A lysine on a strand of the target, a TusA-related sulfurtransferase from Bacillota, meets the starting antibody Fv with both its charged side chain and its backbone. All structures and outcomes described here are computed by a model, and none has been measured.

Target sequence: MTKQEFLKKIDTDKLNIGEYIIILDKLSDAPLVLGCVYDQGVWNVYETRERGGHFIIKKIDNEDEAFDYFYKIVLSQHNRLNN

Starting antibody: VH: QVQLQQSGPRLVRPSQTLSLTCAISGDSITNTDSTWSWIRQSPSRGLEWLGRTRYYYSFANDYAVSVKSRITVNPDTSRNQFTLQLNSVTPEDTALYYCARSGVWKNAEGFDYWGQGTLVTVSS VL: QSALTQPASVSGSPGQSITISCTGTSSDVGFLDEVSWYQQHPDKAPKVLLYDASKRPSGVSSRFSGSKSGNTASLTISGLQAEDQADYHCSSDAGLGIYVFGGGTKLTVL

Predicted structure:
Amino acid sequence: MTKQEFLKKIDTDKLNIGEYIIILDKLSDAPLVLGCVYDQGVWNVYETRERGGHFIIKKIDNEDEAFDYFYKIVLSQHNRLNN
Amino acid sequence: QVQLQQSGPRLVRPSQTLSLTCAISGDSITNTDSTWSWIRQSPSRGLEWLGRTRYYYSFANDYAVSVKSRITVNPDTSRNQFTLQLNSVTPEDTALYYCARSGVWKNAEGFDYWGQGTLVTVSS
Amino acid sequence: QSALTQPASVSGSPGQSITISCTGTSSDVGFLDEVSWYQQHPDKAPKVLLYDASKRPSGVSSRFSGSKSGNTASLTISGLQAEDQADYHCSSDAGLGIYVFGGGTKLTVL
């Protein structure tokens, strides 16, 4: 899915990811972020943790693959909170 | 070129801490494209991923739910190695323990380098 | 266990094709799109055969192929040979740095 399709899907699905926030416009160092951003020629799926600072989960060349992967990350977090 | 060399005791008594070391050559524990895991194998459970450490500005650790309360993975940048500590072991922790490398890229080739394995027996 | 399920054993004759399945539970396993397959001979560490469900590392025979549909990944070995007798393991990235393995499959070539 594209970035725009992802934004529509997240807005529709109302997934619960607890205190995590989604950031798509930068590699943020704020605590408790899940993000997917194009930086230095590649899509970076990343997270931050309670102390902040970002950790790259995956580097992906293709936008559609990046947001398909990232949606699964968000869904995985939602599923962990509901178990 | 990349080699993972394991060391540590092969016999541990119940309730003690299992501790193993994985020394890295041909890569760096601080390589931001690499992730460093412990995996064990037993006849009853097969291969079981235990946990990992990875570096990006600082080390972040992730652990399997089944061992999360008992496990620690400690990176050591000065020796280019990482350790497994598994507390309060029982005979069910008897297994062949491996360290392994994986990549951060989606096109990385899975766990591409493995240590030689260390058979750890937990017995009184 | 919410891990990946594999058959405990499979068998085939030289020259045949066999398929080994790897099935995850939908909500607990995460990403079967990033399934890897490993071959393990006795007393050896596992060796990667396939990654990202179907991609082969350099040096892996084209007799090994993979596919994925829904929550099931498959490893197919065509033109079965005696040296293919080994244990086969699947793994998946379950997200957020978590990995899971299947129980393993012993392949016997008869």

Numbering runs sequentially along each chain. Antibody residues carry the prefix VH or VL, and unprefixed residues belong to the target.

That lysine is K59. It forms a salt bridge with VH D33 and backbone hydrogen bonds with CDR-H3. CDR-H2 covers H54, F55 and I56, while VL reaches K58 and the helical face from Y69 to R80. Each mutant is made from the current lead and compared with it, beginning with this design.

What happens when VH V104Y in CDR-H3 is combined with VL E34Q in CDR-L1?

Prediction: Predicted affinity is far lower. VH V104 rests against K58 and pairs backbones with K59, while VL E34 forms a salt bridge with K58 and touches Y69. The swaps add bulk and remove a negative charge around the same lysine, so either could be responsible. The mutant cannot be placed reliably on the target, leaving its contacts unknown.

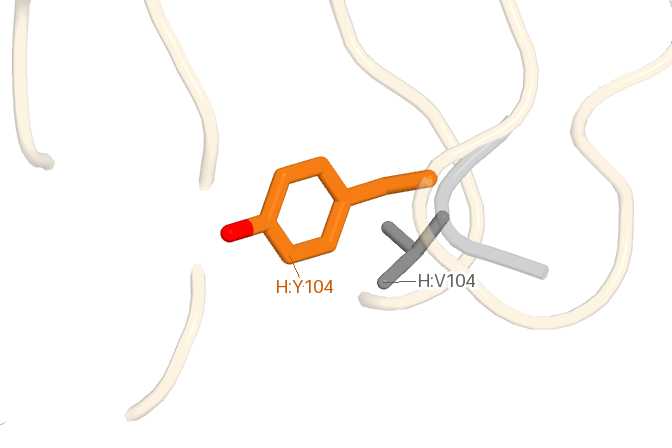
VH V104Y with the old binder overlaid on the new pose, old side chain gray and new orange; target residues, blue in close-ups, are too distant to appear. Dashes in these pictures mark polar contacts in a single prediction; the description keeps to bonds found in a majority of the models.

How does VH W105D, the next position in CDR-H3, fare?

Prediction: It has much lower predicted affinity. The tryptophan lies against V42 and K59, whereas the aspartate mutant has no dependable pose. An acid beside a lysine may look attractive, but it probably cannot replace the broad nonpolar surface of the ring.

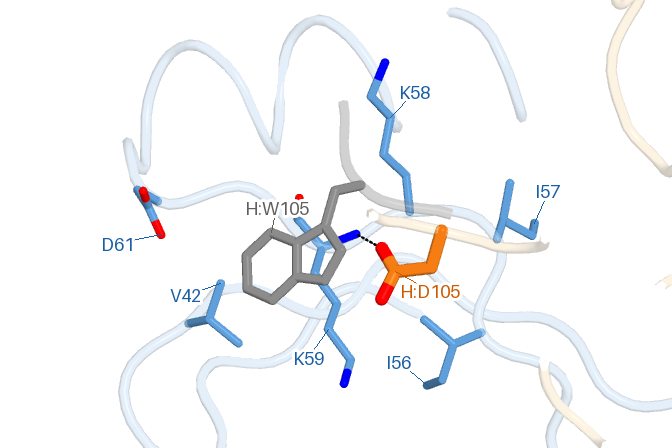
VH W105D beside V42, K58, K59 and D61.

What does VH V104T do?

Prediction: Predicted affinity is far lower here too. Valine's contacts with K58 and K59 give way to an uncertain placement. Threonine has nearly the same shape but exchanges a methyl for a hydroxyl, which suggests that polarity is poorly tolerated where these backbones pair.

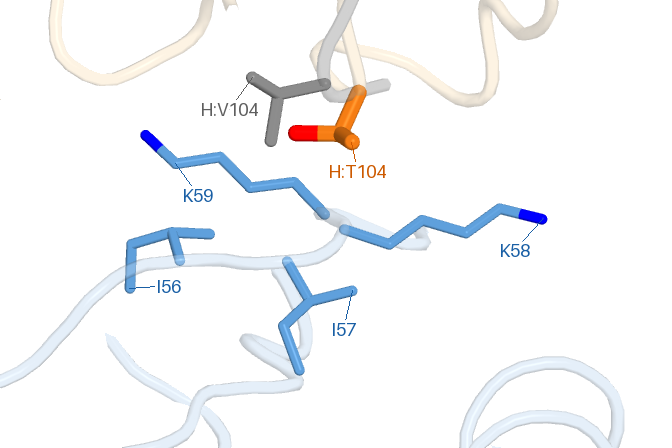
VH V104T alongside the strand from I56 to K59.

What follows from VL G30L in CDR-L1?

Prediction: Predicted affinity is higher, and this mutant becomes the current lead. Glycine has no lasting contact with the target. Leucine leans on L75, and its backbone hydrogen bonds to K72. The added nonpolar side chain plausibly helps seat the loop on the helix.

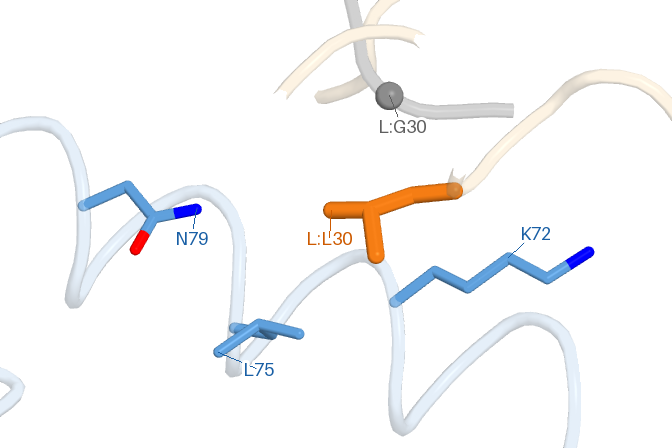
VL G30L near K72, L75 and N79, with the old binder overlaid.

And if VL L30G is paired with VL D33N in the same loop?

Prediction: The pair gives lower predicted affinity. Returning to glycine gives up the L75 contact and the hydrogen bond to K72. At VL 33, a salt bridge with K72 dwindles to a glancing touch on Y69 and K72. Both swaps appear to loosen the hold on the helix, though their shares cannot be separated.

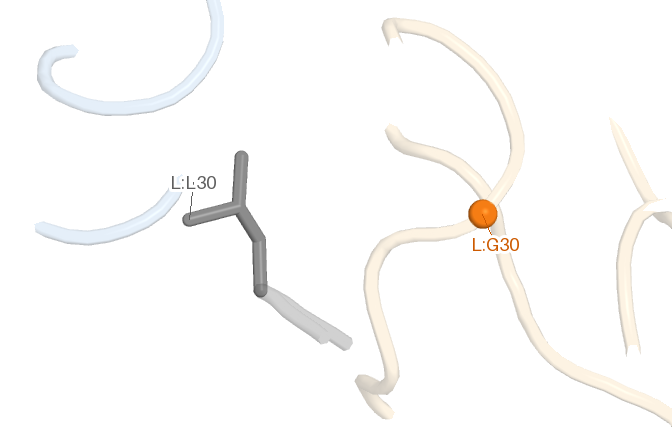
VL L30G with the old binder overlaid and no target residue near enough to draw.

How do VH Y56Q in CDR-H2 and VH V104S work together?

Prediction: Predicted affinity comes out lower. Glutamine trades tyrosine's H54 contact for F55 and hydrogen bonds to the I56 backbone. Serine only grazes I56 and I57, without valine's backbone bond to K59, and the VH D33 salt bridge also disappears. This fits a preference for valine at VH 104, although the glutamine may contribute.

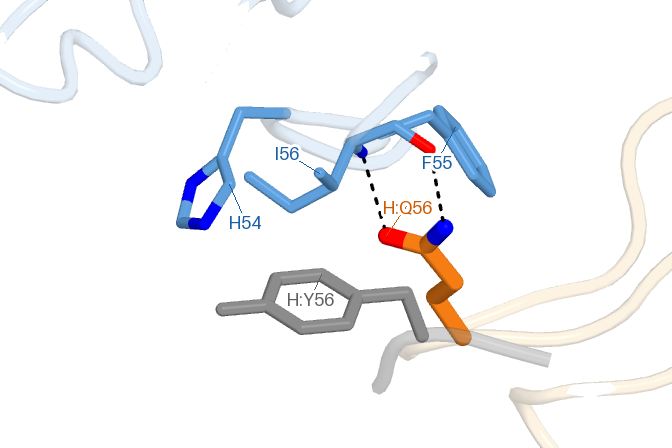
VH Y56Q next to H54, F55 and I56.

What about serines at VH A60S in CDR-H2 and VH N107S in CDR-H3?

Prediction: Predicted affinity is about the same, and neither swap is kept. At VH 60, serine is small like alanine and still sits against F55. VH 107 has no steady contact with the target before or after.

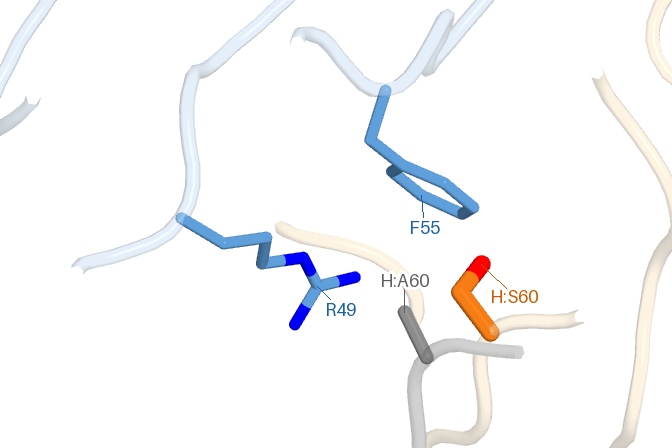
VH A60S with R49 and F55.

Where does VH R54L in CDR-H2 take the design?

Prediction: The mutant has higher predicted affinity and takes over as the current lead. Arginine hydrogen bonds to the I56 backbone but holds a positive charge close to R49. Leucine makes nonpolar contact with I56, VH R52 picks up the backbone bond, and VH Y56 gains contact with Q40 and N44. Relief of charge repulsion is a likely contributor: a residue can make a hydrogen bond and still suit its surroundings poorly.

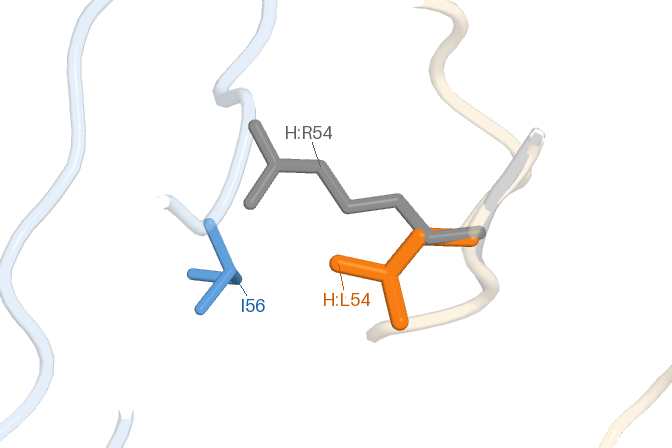
VH R54L beside I56, with the old binder overlaid.

What is the effect of phenylalanine at both VH Y56F and VL L30F?

Prediction: Predicted affinity is lower. Without its hydroxyl, the VH 56 ring still meets L27, N44, H54 and I56, but no longer hydrogen bonds to D39. VL F30 touches S76 in place of leucine's contacts with K72 and L75. Either loss could explain the result.

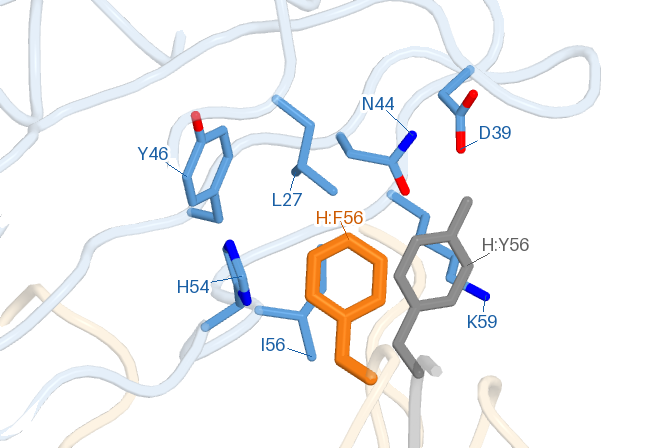
VH Y56F among L27, D39, N44, Y46, H54 and I56.

How does the design respond to VH T32W in CDR-H1?

Prediction: It ends up with lower predicted affinity. Threonine hydrogen bonds to K59 through both backbone and side chain. Tryptophan keeps the backbone bond and reaches Q40, but the side-chain bond goes, and VH Y56 loses its own Q40 contact. A small hydroxyl seems more useful here than a large ring.

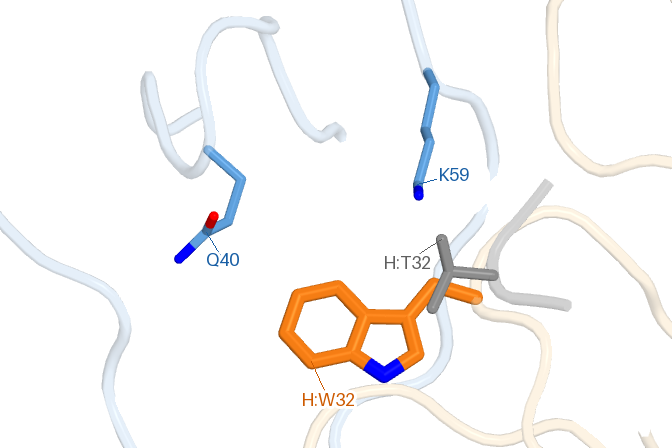
VH T32W near Q40 and K59.

What comes of VL L32I in CDR-L1 together with VL G97S in CDR-L3?

Prediction: Predicted affinity is higher, so both swaps join the current lead. Glycine only brushes I57, whereas serine hydrogen bonds to R49. Neighbouring VL L96 gains contact with I73 and Q77, although hydrogen bonds to I56, Y69 and R80 are lost elsewhere. The serine offers the more visible explanation, but VL 32, which contacts the target steadily in neither form, could act indirectly.

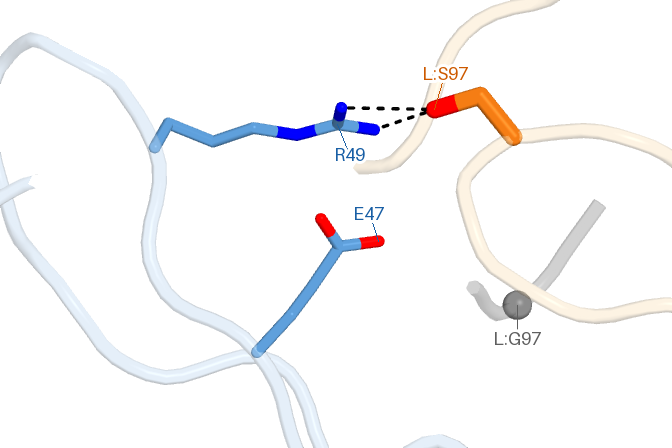
VL G97S with E47 and R49, with the old binder overlaid.

What does VH A60I do in CDR-H2?

Prediction: Far lower predicted affinity results. Alanine touches F55, and isoleucine extends to G53 and H54 as well, while VL I98 loses contact with R80. The contacts alone do not explain so large a drop. Since serine was tolerated earlier, a reasonable inference is that only a small side chain fits comfortably.

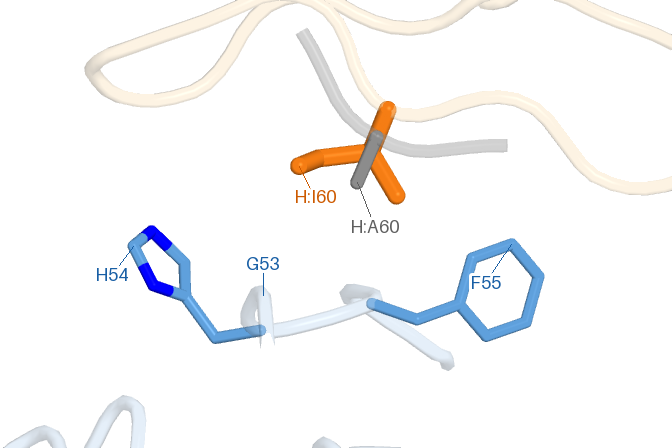
VH A60I beside G53, H54 and F55.

How does VH Y57R in CDR-H2 fare alongside VL L96F in CDR-L3?

Prediction: Predicted affinity is much lower. Arginine forms a salt bridge with D39 but gives up tyrosine's H54 contact and Q40 hydrogen bond. Phenylalanine keeps leucine's contacts with I73 and Q77, loses E47 and reaches Y20 and L34. The larger ring may crowd the site, but this mutant alone cannot assign the cause.

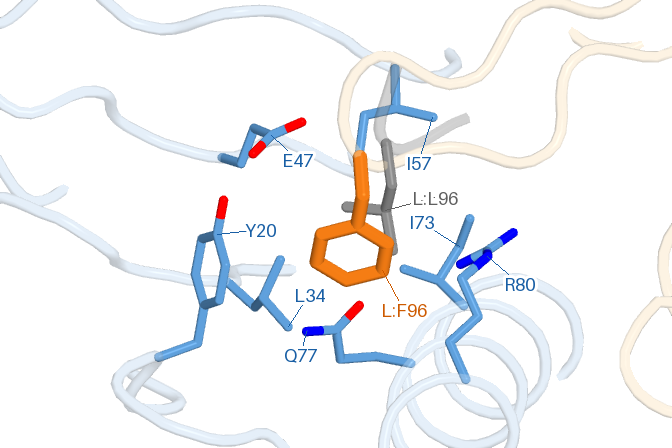
VL L96F among Y20, L34, E47, I73 and Q77.

And if VH Y57R is instead combined with VH T32S?

Prediction: This pair has lower predicted affinity than the current lead. Arginine again bridges to D39, and both VH 56 and VH 57 lose touch with H54. Serine preserves threonine's hydrogen bonds to K59, so the visible changes lie in CDR-H2, which does not prove that they cause the drop.

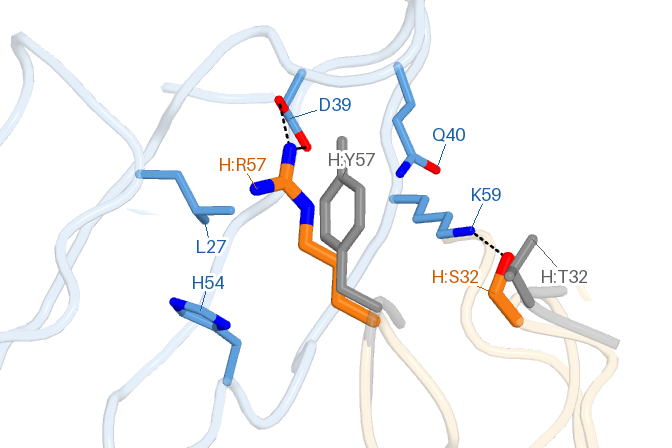
VH Y57R and VH T32S with L27, D39, Q40, H54 and K59.

What happens with aspartates at VL F31D and VL S97D?

Prediction: Predicted affinity is far lower. Phenylalanine lies across K72 and I73, while its replacement scarcely reaches K72. At VL 97, the hydrogen bond to R49 vanishes with nothing in its place. Neither acid forms a salt bridge, suggesting that a nearby positive charge is of little use without suitable geometry.

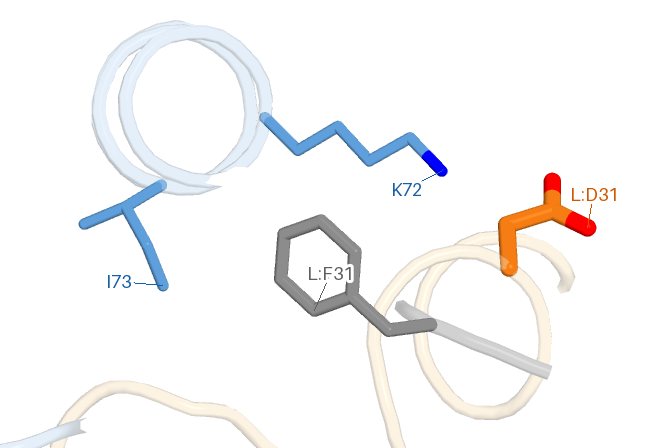
VL F31D next to K72 and I73.

What is the result of VH D33Q in CDR-H1?

Prediction: The mutant shows much lower predicted affinity. Aspartate's salt bridge with K59 becomes a faint contact, and VH T32 loses its side-chain bond to that lysine. Salt bridges rearrange elsewhere, with VL E34 replacing VL D93 at K58, but apparently do not compensate. The negative charge facing K59 seems important.

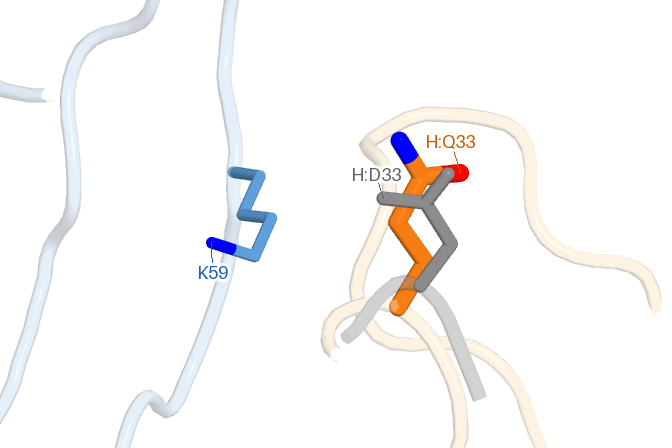
VH D33Q beside K59.

What does VH Y57R do by itself?

Prediction: Predicted affinity is essentially unchanged, and the current lead keeps its tyrosine. The new salt bridge with D39 may offset the lost contacts with Q40 and H54. This points to VL L96F and VH T32S as the sources of the earlier drops, at least alongside the arginine. For VH T32S, which keeps its hydrogen bonds, the contacts do not say why.

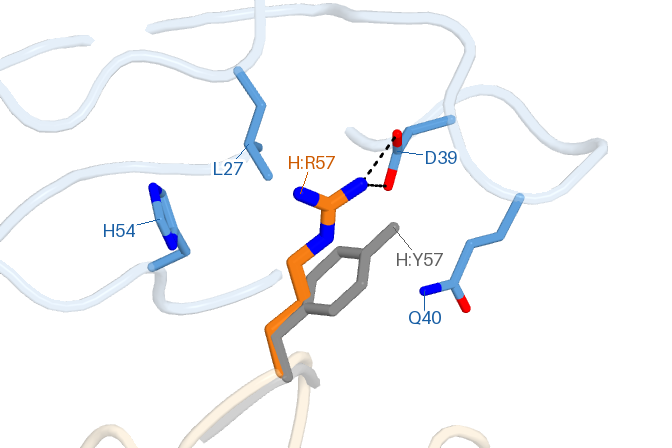
VH Y57R with L27, D39, Q40 and H54.

The best design overall carries VH R54L with VL G30L, VL L32I and VL G97S. Its predicted affinity is far higher than that of the starting antibody, and its interface is modelled with confidence.

Final antibody: VH: QVQLQQSGPRLVRPSQTLSLTCAISGDSITNTDSTWSWIRQSPSRGLEWLGRTLYYYSFANDYAVSVKSRITVNPDTSRNQFTLQLNSVTPEDTALYYCARSGVWKNAEGFDYWGQGTLVTVSS VL: QSALTQPASVSGSPGQSITISCTGTSSDVLFIDEVSWYQQHPDKAPKVLLYDASKRPSGVSSRFSGSKSGNTASLTISGLQAEDQADYHCSSDAGLSIYVFGGGTKLTVL

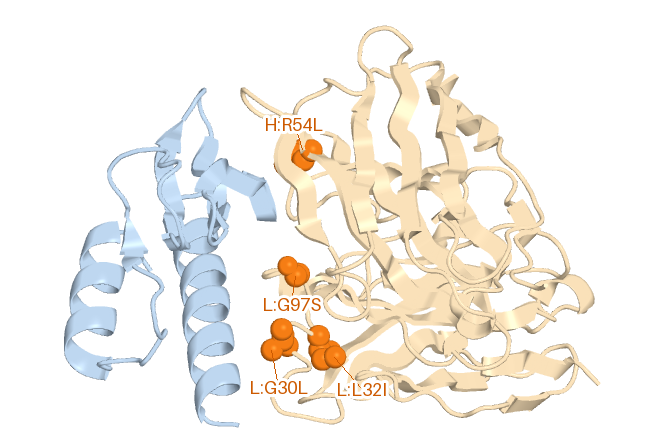
The whole final complex, with the target pale blue, the binder pale orange and side chains that differ from the start as orange spheres.

The predictions favor a binder that surrounds K59, with an acid at VH 33, threonine at VH 32, valine at VH 104 and tryptophan at VH 105, while CDR-H3 pairs with the target backbone. Around H54, F55 and I56, they favor nonpolar leucine at VH 54 and a small residue at VH 60. Tyrosine at VH 56 supplies both ring contact and a hydrogen bond to D39, while VH 57 accepts tyrosine or arginine.

On the helix, the predictions favor leucine at VL 30 and VL 96 and phenylalanine at VL 31, with VL S97 bonding to R49 and VL D93 bridging to K58. Several of these preferences rest on paired swaps, and VL D93 on its contact alone. The changes to avoid are polarity at VH 104, loss of the VH 105 ring or the VH 33 charge, positive charge at VH 54, extra bulk at VH 32, VH 60 or VL 96, and acids introduced merely because a lysine or arginine is nearby.